Nanobody mutations against a YolD-like protein

The target is a YolD-like family protein from Brevibacillus.

Target sequence: MNADEGLAERPVVDEIDYDENCFRIYDATQYDYAISVTWFREISAGRGVFETAWGSVKQIDADERRFLLVSDCDSVWIQIEDVVRVTKSYTG

Starting nanobody, numbered sequentially along the chain: EVQLVESGGGLVQAGGSLGLSCSASGLTFSIILMGWYRQAPGKQREFVARIFRSGSTDYADTVKGRFTISRDNAKNTVYLQMNSLKPEDTAVYYCSSFLDFAGVYWGQGTLVTVSS

All structures here are computed models, so every effect on binding is a prediction rather than a measurement.

Is the L33N variant predicted to be a poorer binder than the starting nanobody? Yes, a poorer one. Leu33 in the binder's CDR1 loop rests against target Phe23, and with asparagine the complex cannot be modeled reliably. A polar amide probably suits that ring less well. The starting nanobody remains the working design.

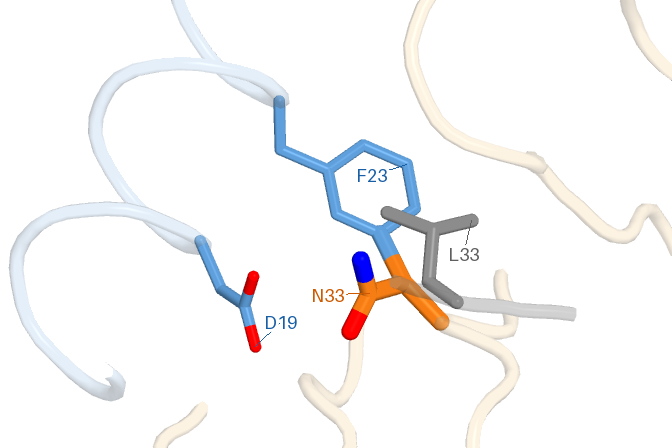
L33N near target Asp19 and Phe23, with the old side chain gray, the new one orange and target residues blue. In every panel, a dashed line is a polar contact in that particular model; some don't hold up in repeat predictions, and the text doesn't count them.

Is the D100F, F101I variant predicted to bind more strongly? No, it appears weaker. In CDR3, Asp100 hydrogen-bonds to target Tyr18 and forms a salt bridge with Arg65, while binder Phe101 nestles among target Ile60, Arg65, Arg66, Phe67 and Ile80. The variant has no dependable placement, and either mutation could be responsible.

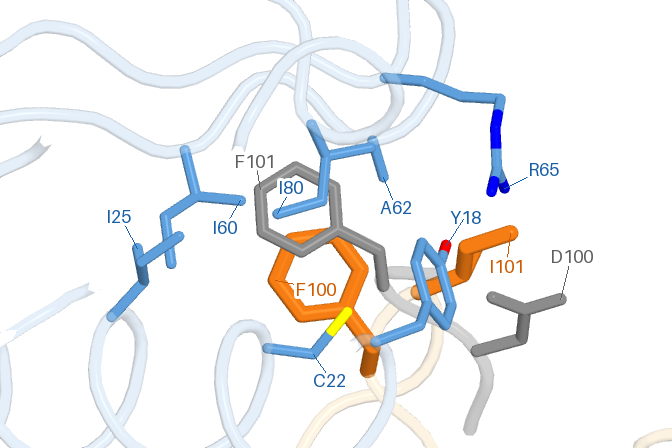
D100F and F101I near target Tyr18, Ile60, Arg65 and Ile80.

Do R50M and F52R weaken predicted binding? Yes, they do. Both original CDR2 residues touch target Phe23, and binder Phe52 also meets target Asp19. Disturbed packing around the target's ring is plausible, but the new complex is too uncertain to confirm it.

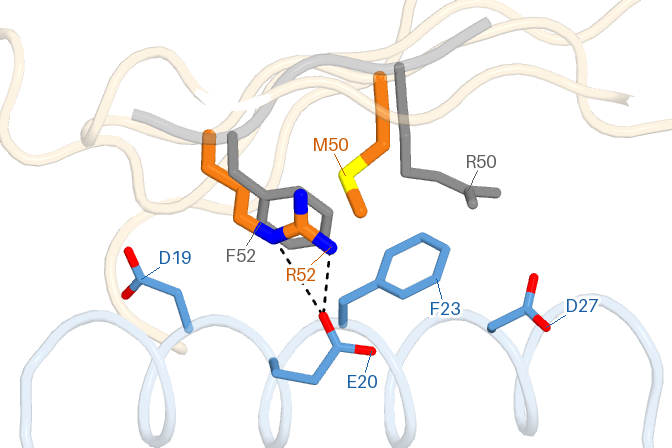
R50M and F52R near target Asp19, Glu20, Phe23 and Asp27.

Is the V104F variant expected to be a poorer binder? No, a roughly equivalent one. Val104 in CDR3 sits against target Tyr26, which phenylalanine only grazes. The larger side chain seems to add nothing useful, and valine stays.

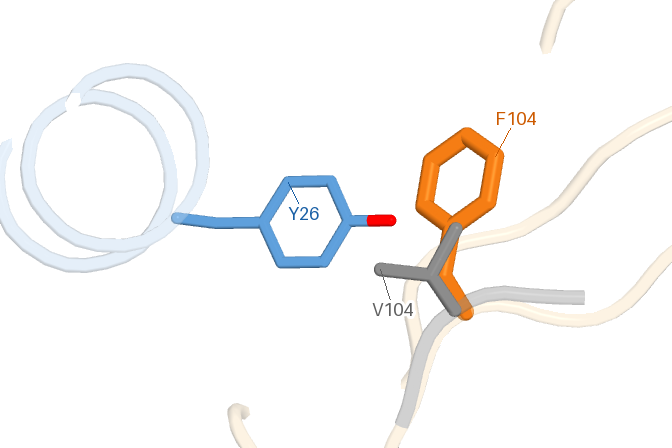
V104F beside target Tyr26.

Is the R53W variant predicted to bind more strongly? No, it appears to bind more weakly. Arg53 in CDR2 forms salt bridges with Glu15 and Asp19 on a target helix. Tryptophan has no positive charge to offer these acids, which may be why no convincing binding arrangement emerges.

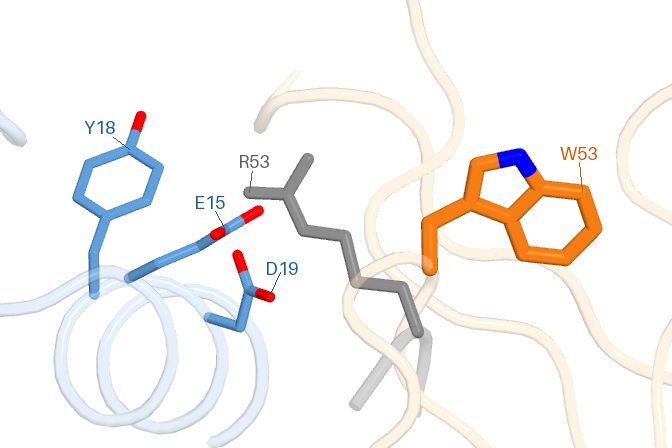
R53W near target Glu15, Tyr18 and Asp19.

Do I32R and D100Y weaken predicted binding? Yes, greatly. Ile32 in CDR1 lies against target Asp19 and Cys22. The pair puts a charge at that packing site and removes the acid that partners target Arg65. With no trustworthy model of the complex, the new contacts are unknown.

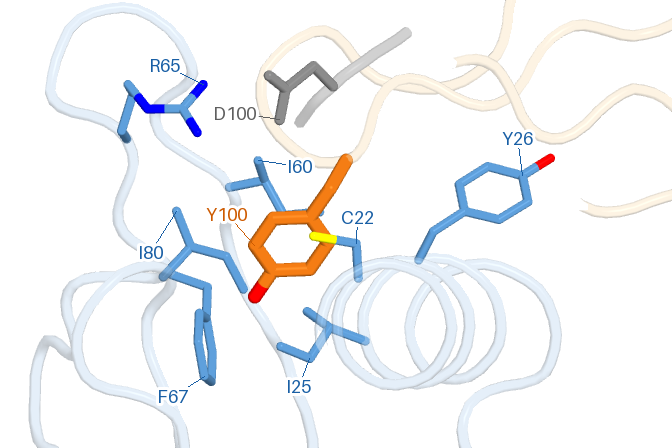
D100Y, with the variant laid onto the earlier design's pose, near target Cys22, Tyr26, Ile60 and Arg65.

Is the G103R variant predicted to be a poorer binder? No, a far better one. Gly103 in CDR3 has no lasting contact, whereas arginine reaches target Ala62 and forms a salt bridge with Asp63. Binder Phe52 also gains contact with target Glu20, and binder Ala102 with target Ala62. The long, positive side chain seems to anchor CDR3 to this target loop. G103R joins the working design.

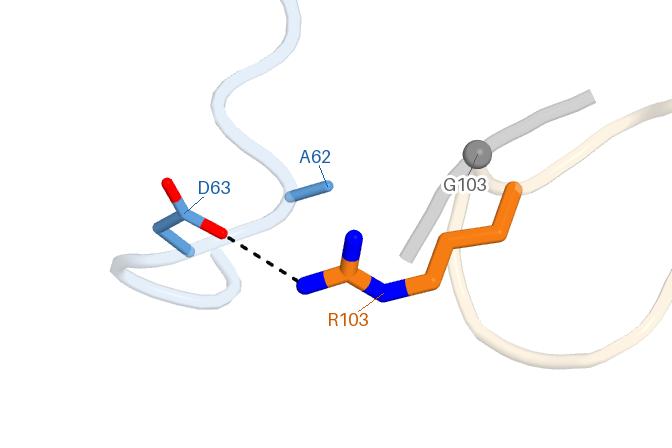
G103R beside target Ala62 and Asp63.

Is the S56R, L99V variant predicted to bind more strongly? Yes, it appears to. Arginine replaces an unengaged CDR2 serine and forms a salt bridge with target Glu20. Neither residue at CDR3 position 99 makes steady contact, and binder Ala102 leaves target Ala62. The new charge pair is a plausible cause, though this trial cannot separate the mutations. Both are carried forward.

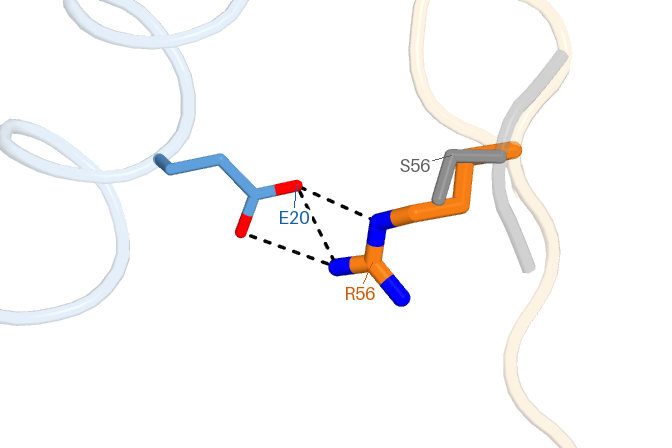
S56R beside target Glu20.

Do S54M and F101P weaken predicted binding? Yes, severely. Methionine at CDR2 position 54 touches target Ile16, as serine does. Proline at 101 gives up target Ile60, Arg65, Arg66 and Phe67 and picks up Ile25 and Tyr26. Binder Arg103 loses its salt bridge and lands near the like charge of target Arg65. This suggests a displaced CDR3, though S54M may contribute.

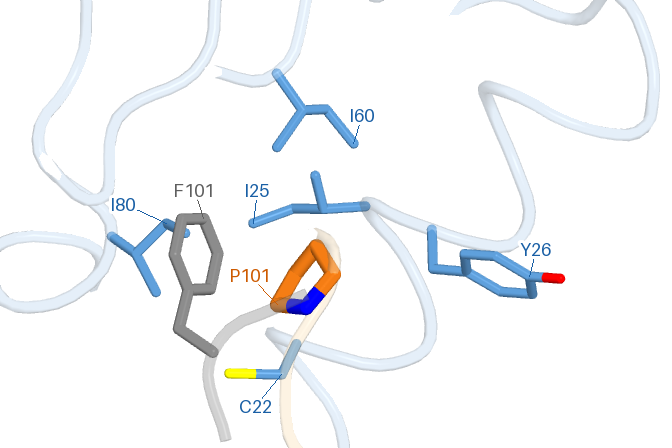
F101P, with the old binder laid onto the new pose, near target Cys22, Ile25, Tyr26, Ile60 and Ile80.

Is the R56Y, F101Y variant expected to be a poorer binder? Yes, a far poorer one. Binder Tyr56 loses arginine's link to target Glu20. Binder Tyr101 hydrogen-bonds to the target backbone at Asp61 and Arg66 but no longer packs against Arg66 or Phe67, and some packing elsewhere slips. The new bonds apparently cannot offset the combined losses.

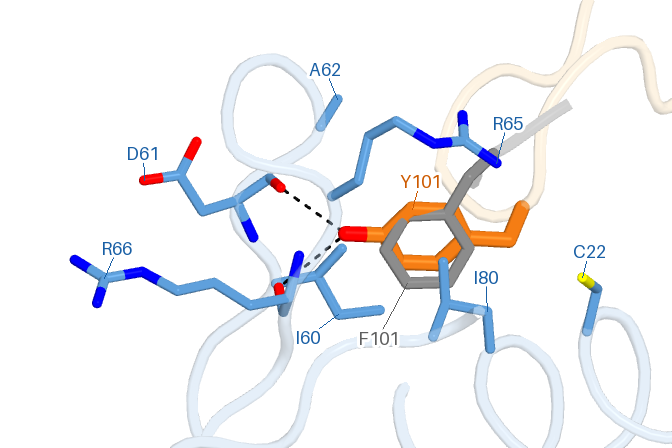
F101Y among target Ile60, Asp61, Arg65, Arg66 and Ile80.

Is the S54D, D100N variant predicted to bind more strongly? No, it appears much weaker. Binder Asp54 only brushes target Ile16 and brings negative charge toward an acidic helix. Binder Asn100 hydrogen-bonds to target Arg65 but loses the salt bridge and the contact with Tyr18. Binder Phe52 also leaves target Asp19 and Glu20. Both changes in charge may hurt.

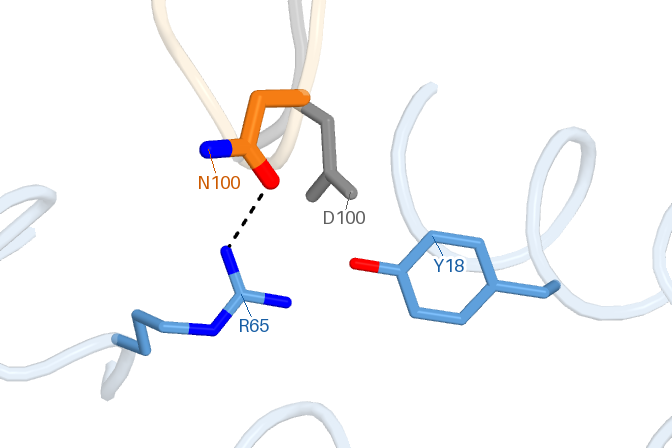
D100N beside target Tyr18 and Arg65.

Do I32K and D100I weaken predicted binding? Yes, by a wide margin. Lysine puts a charge where isoleucine meets target Asp19 and Cys22, while binder Ile100 cannot make aspartate's polar bonds to target Tyr18 and Arg65. Either could matter, but the variant cannot be placed with confidence.

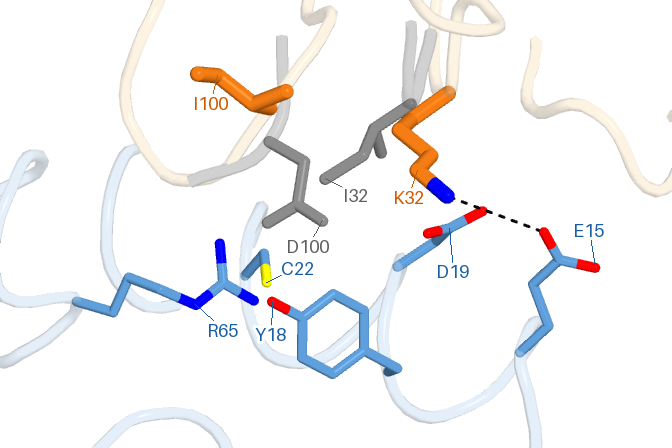
I32K and D100I near target Tyr18, Asp19, Cys22 and Arg65.

Is L33N, made in the current working design, predicted to give a poorer binder? Yes, a far poorer one. Leucine still lies against target Phe23, and asparagine again leaves the complex unresolved. The same direction in two backgrounds suggests that this spot prefers a hydrophobic side chain.

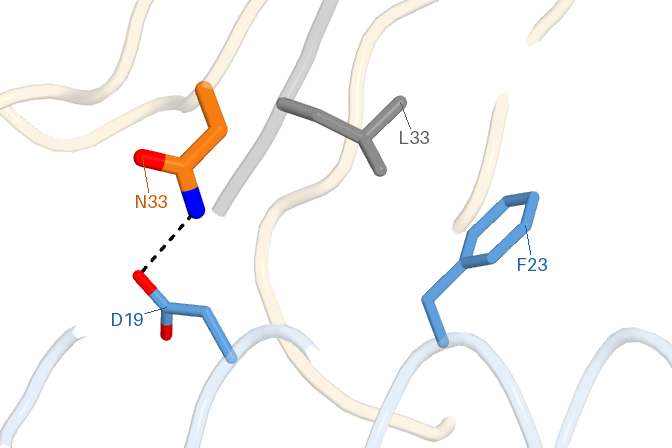
L33N near target Asp19 and Phe23.

Is the I32L, F101V variant predicted to bind more strongly? No, it appears far weaker. Leucine reshapes the side chain facing target Asp19 and Cys22, and valine may be too small for phenylalanine's place among target Ile60, Phe67 and Ile80. Hydrophobicity alone seems insufficient, but the model is too uncertain to show what goes astray.

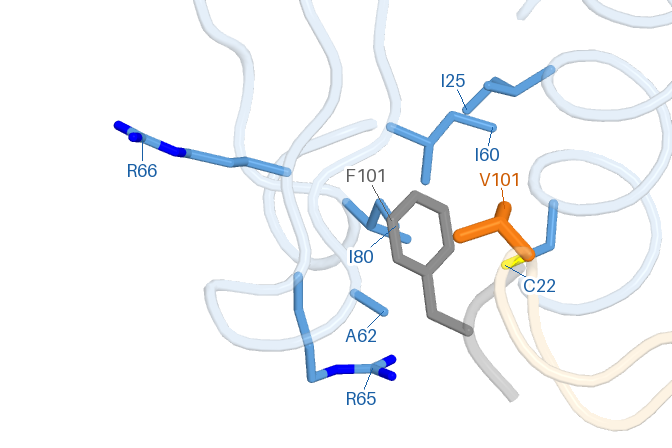
F101V near target Cys22, Ile60, Arg65, Arg66 and Ile80.

Does R53L weaken predicted binding? Yes, sharply. Leucine loses the salt bridges to target Glu15 and Asp19 and scarcely reaches the latter, while binder Ala102 loses contact with target Ile60. Taken with R53W, this suggests that hydrophobic bulk cannot replace positive charge here.

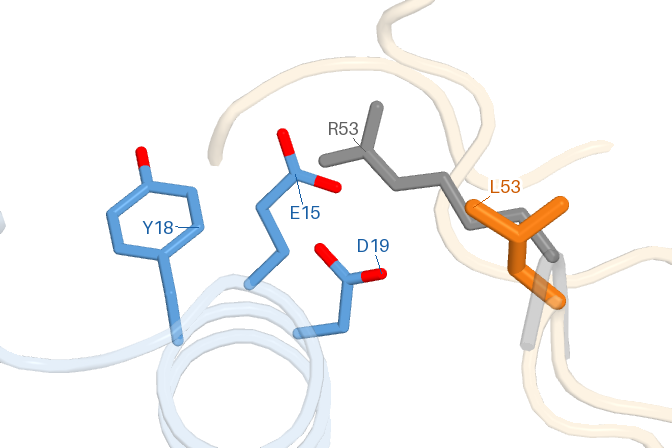
R53L near target Glu15, Tyr18 and Asp19.

Is the R56S variant expected to be a poorer binder than the working design? Yes, a poorer one. Restoring serine removes the salt bridge to target Glu20 and leaves no lasting contact. Because binder Val99 is unchanged, this trial isolates a predicted benefit from Arg56, probably through its charge. The arginine stays.

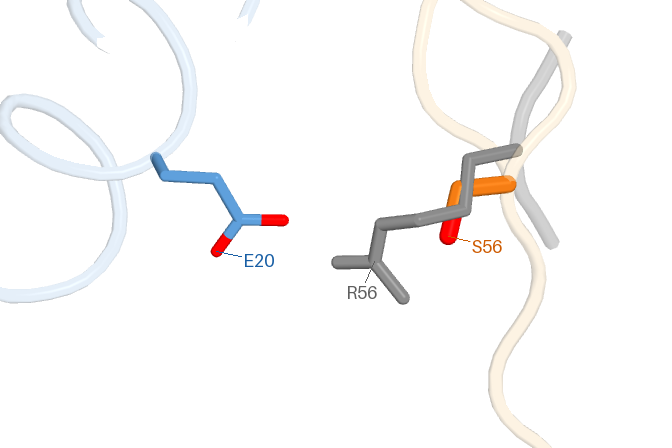
R56S beside target Glu20.

Is the R53N, F101P variant predicted to bind more strongly? No, it appears much weaker. Binder Asn53 only skims target Glu15 and Asp19, without salt bridges. Proline trades target Arg65, Arg66 and Phe67 for Tyr26, and binder Arg103 again leaves target Asp63 and comes near Arg65. That shift occurs in both proline variants, which hints that proline causes it, though either mutation could account for the outcome.

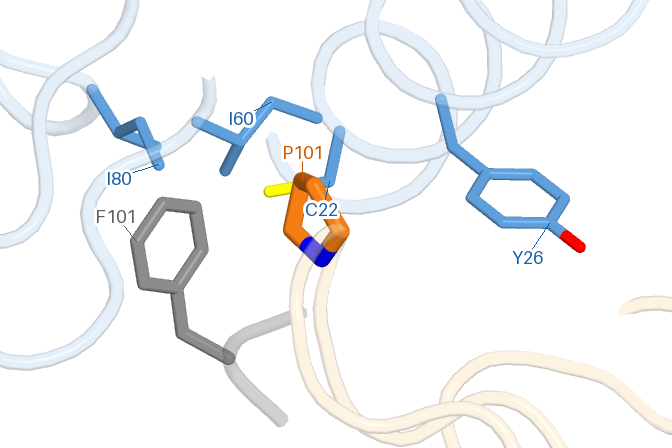
F101P, with the old binder laid onto the new pose, near target Cys22, Tyr26, Ile60 and Ile80.

Do F29S and F98L weaken predicted binding? No, they strengthen it. CDR1 position 29 has no consistent contact with the target before or after. In CDR3, Leu98 keeps phenylalanine's contacts with target Phe23 and Tyr26 but drops Cys22, and binder Phe52 leaves target Asp19. These contacts do not explain the gain, and neither mutation can be credited alone. Both join the working design.

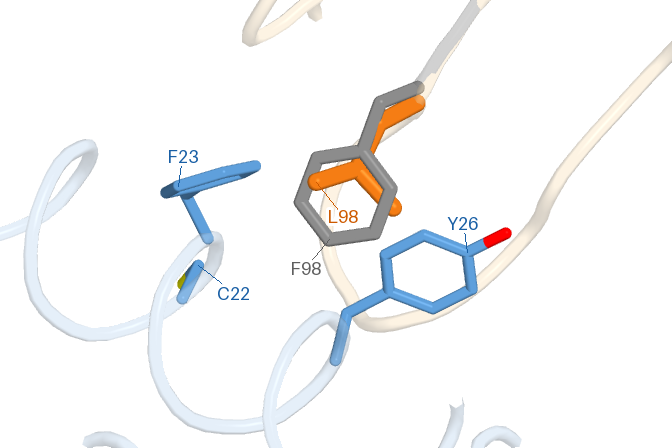
F98L near target Cys22, Phe23 and Tyr26.

Is the D100G, F101M variant predicted to be a poorer binder? Yes, a far poorer one. Glycine loses the hydrogen bond to target Tyr18 and the salt bridge to Arg65. Methionine keeps target Arg65, Arg66 and Ile80 and gains Phe67, but gives up Ile60 and Ala62. The missing acid, the missing ring or a floppier loop could each contribute.

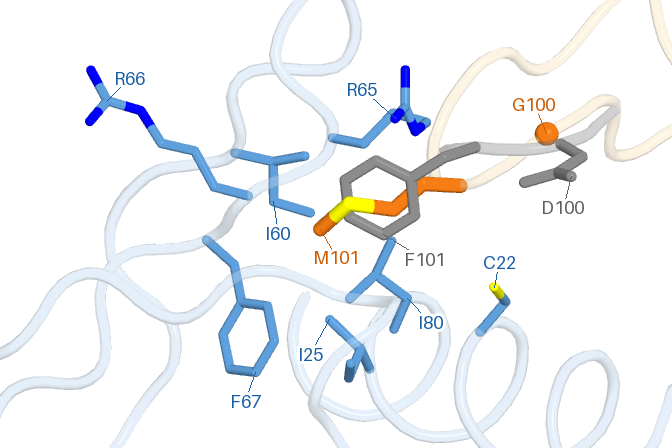
D100G and F101M near target Ile60, Arg65, Arg66, Phe67 and Ile80.

The best design overall carries F29S, S56R, F98L, L99V and G103R. It is predicted to bind far better than the starting nanobody, and its interface is modeled with confidence.

Final sequence: EVQLVESGGGLVQAGGSLGLSCSASGLTSSIILMGWYRQAPGKQREFVARIFRSGRTDYADTVKGRFTISRDNAKNTVYLQMNSLKPEDTAVYYCSSLVDFARVYWGQGTLVTVSS

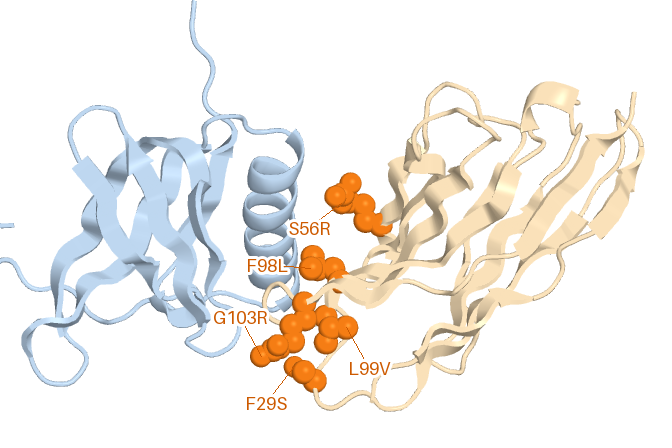
The whole final complex, with the target pale blue, the binder pale orange and the side chains that differ from the start as orange spheres.

What does this target want from a binder? The predictions favor long, positive side chains facing its acids: binder Arg53 at target Glu15 and Asp19, binder Arg56 at target Glu20, and binder Arg103 at target Asp63. Each is supported by a single-mutation trial. They also favor hydrophobic packing along the target helix, especially binder Leu33 against target Phe23, with binder Ile32, Phe52, Leu98 and Val104 covering the surrounding surface.

In CDR3, the favored designs keep an acid at position 100 for target Tyr18 and Arg65, and phenylalanine at 101 among target Ile60, Arg65, Arg66 and Ile80, although that evidence comes only from paired mutations. The predictions argue against a polar residue at binder position 33, removing the charge at 53, 56 or 100, and replacing Phe101, even with tyrosine.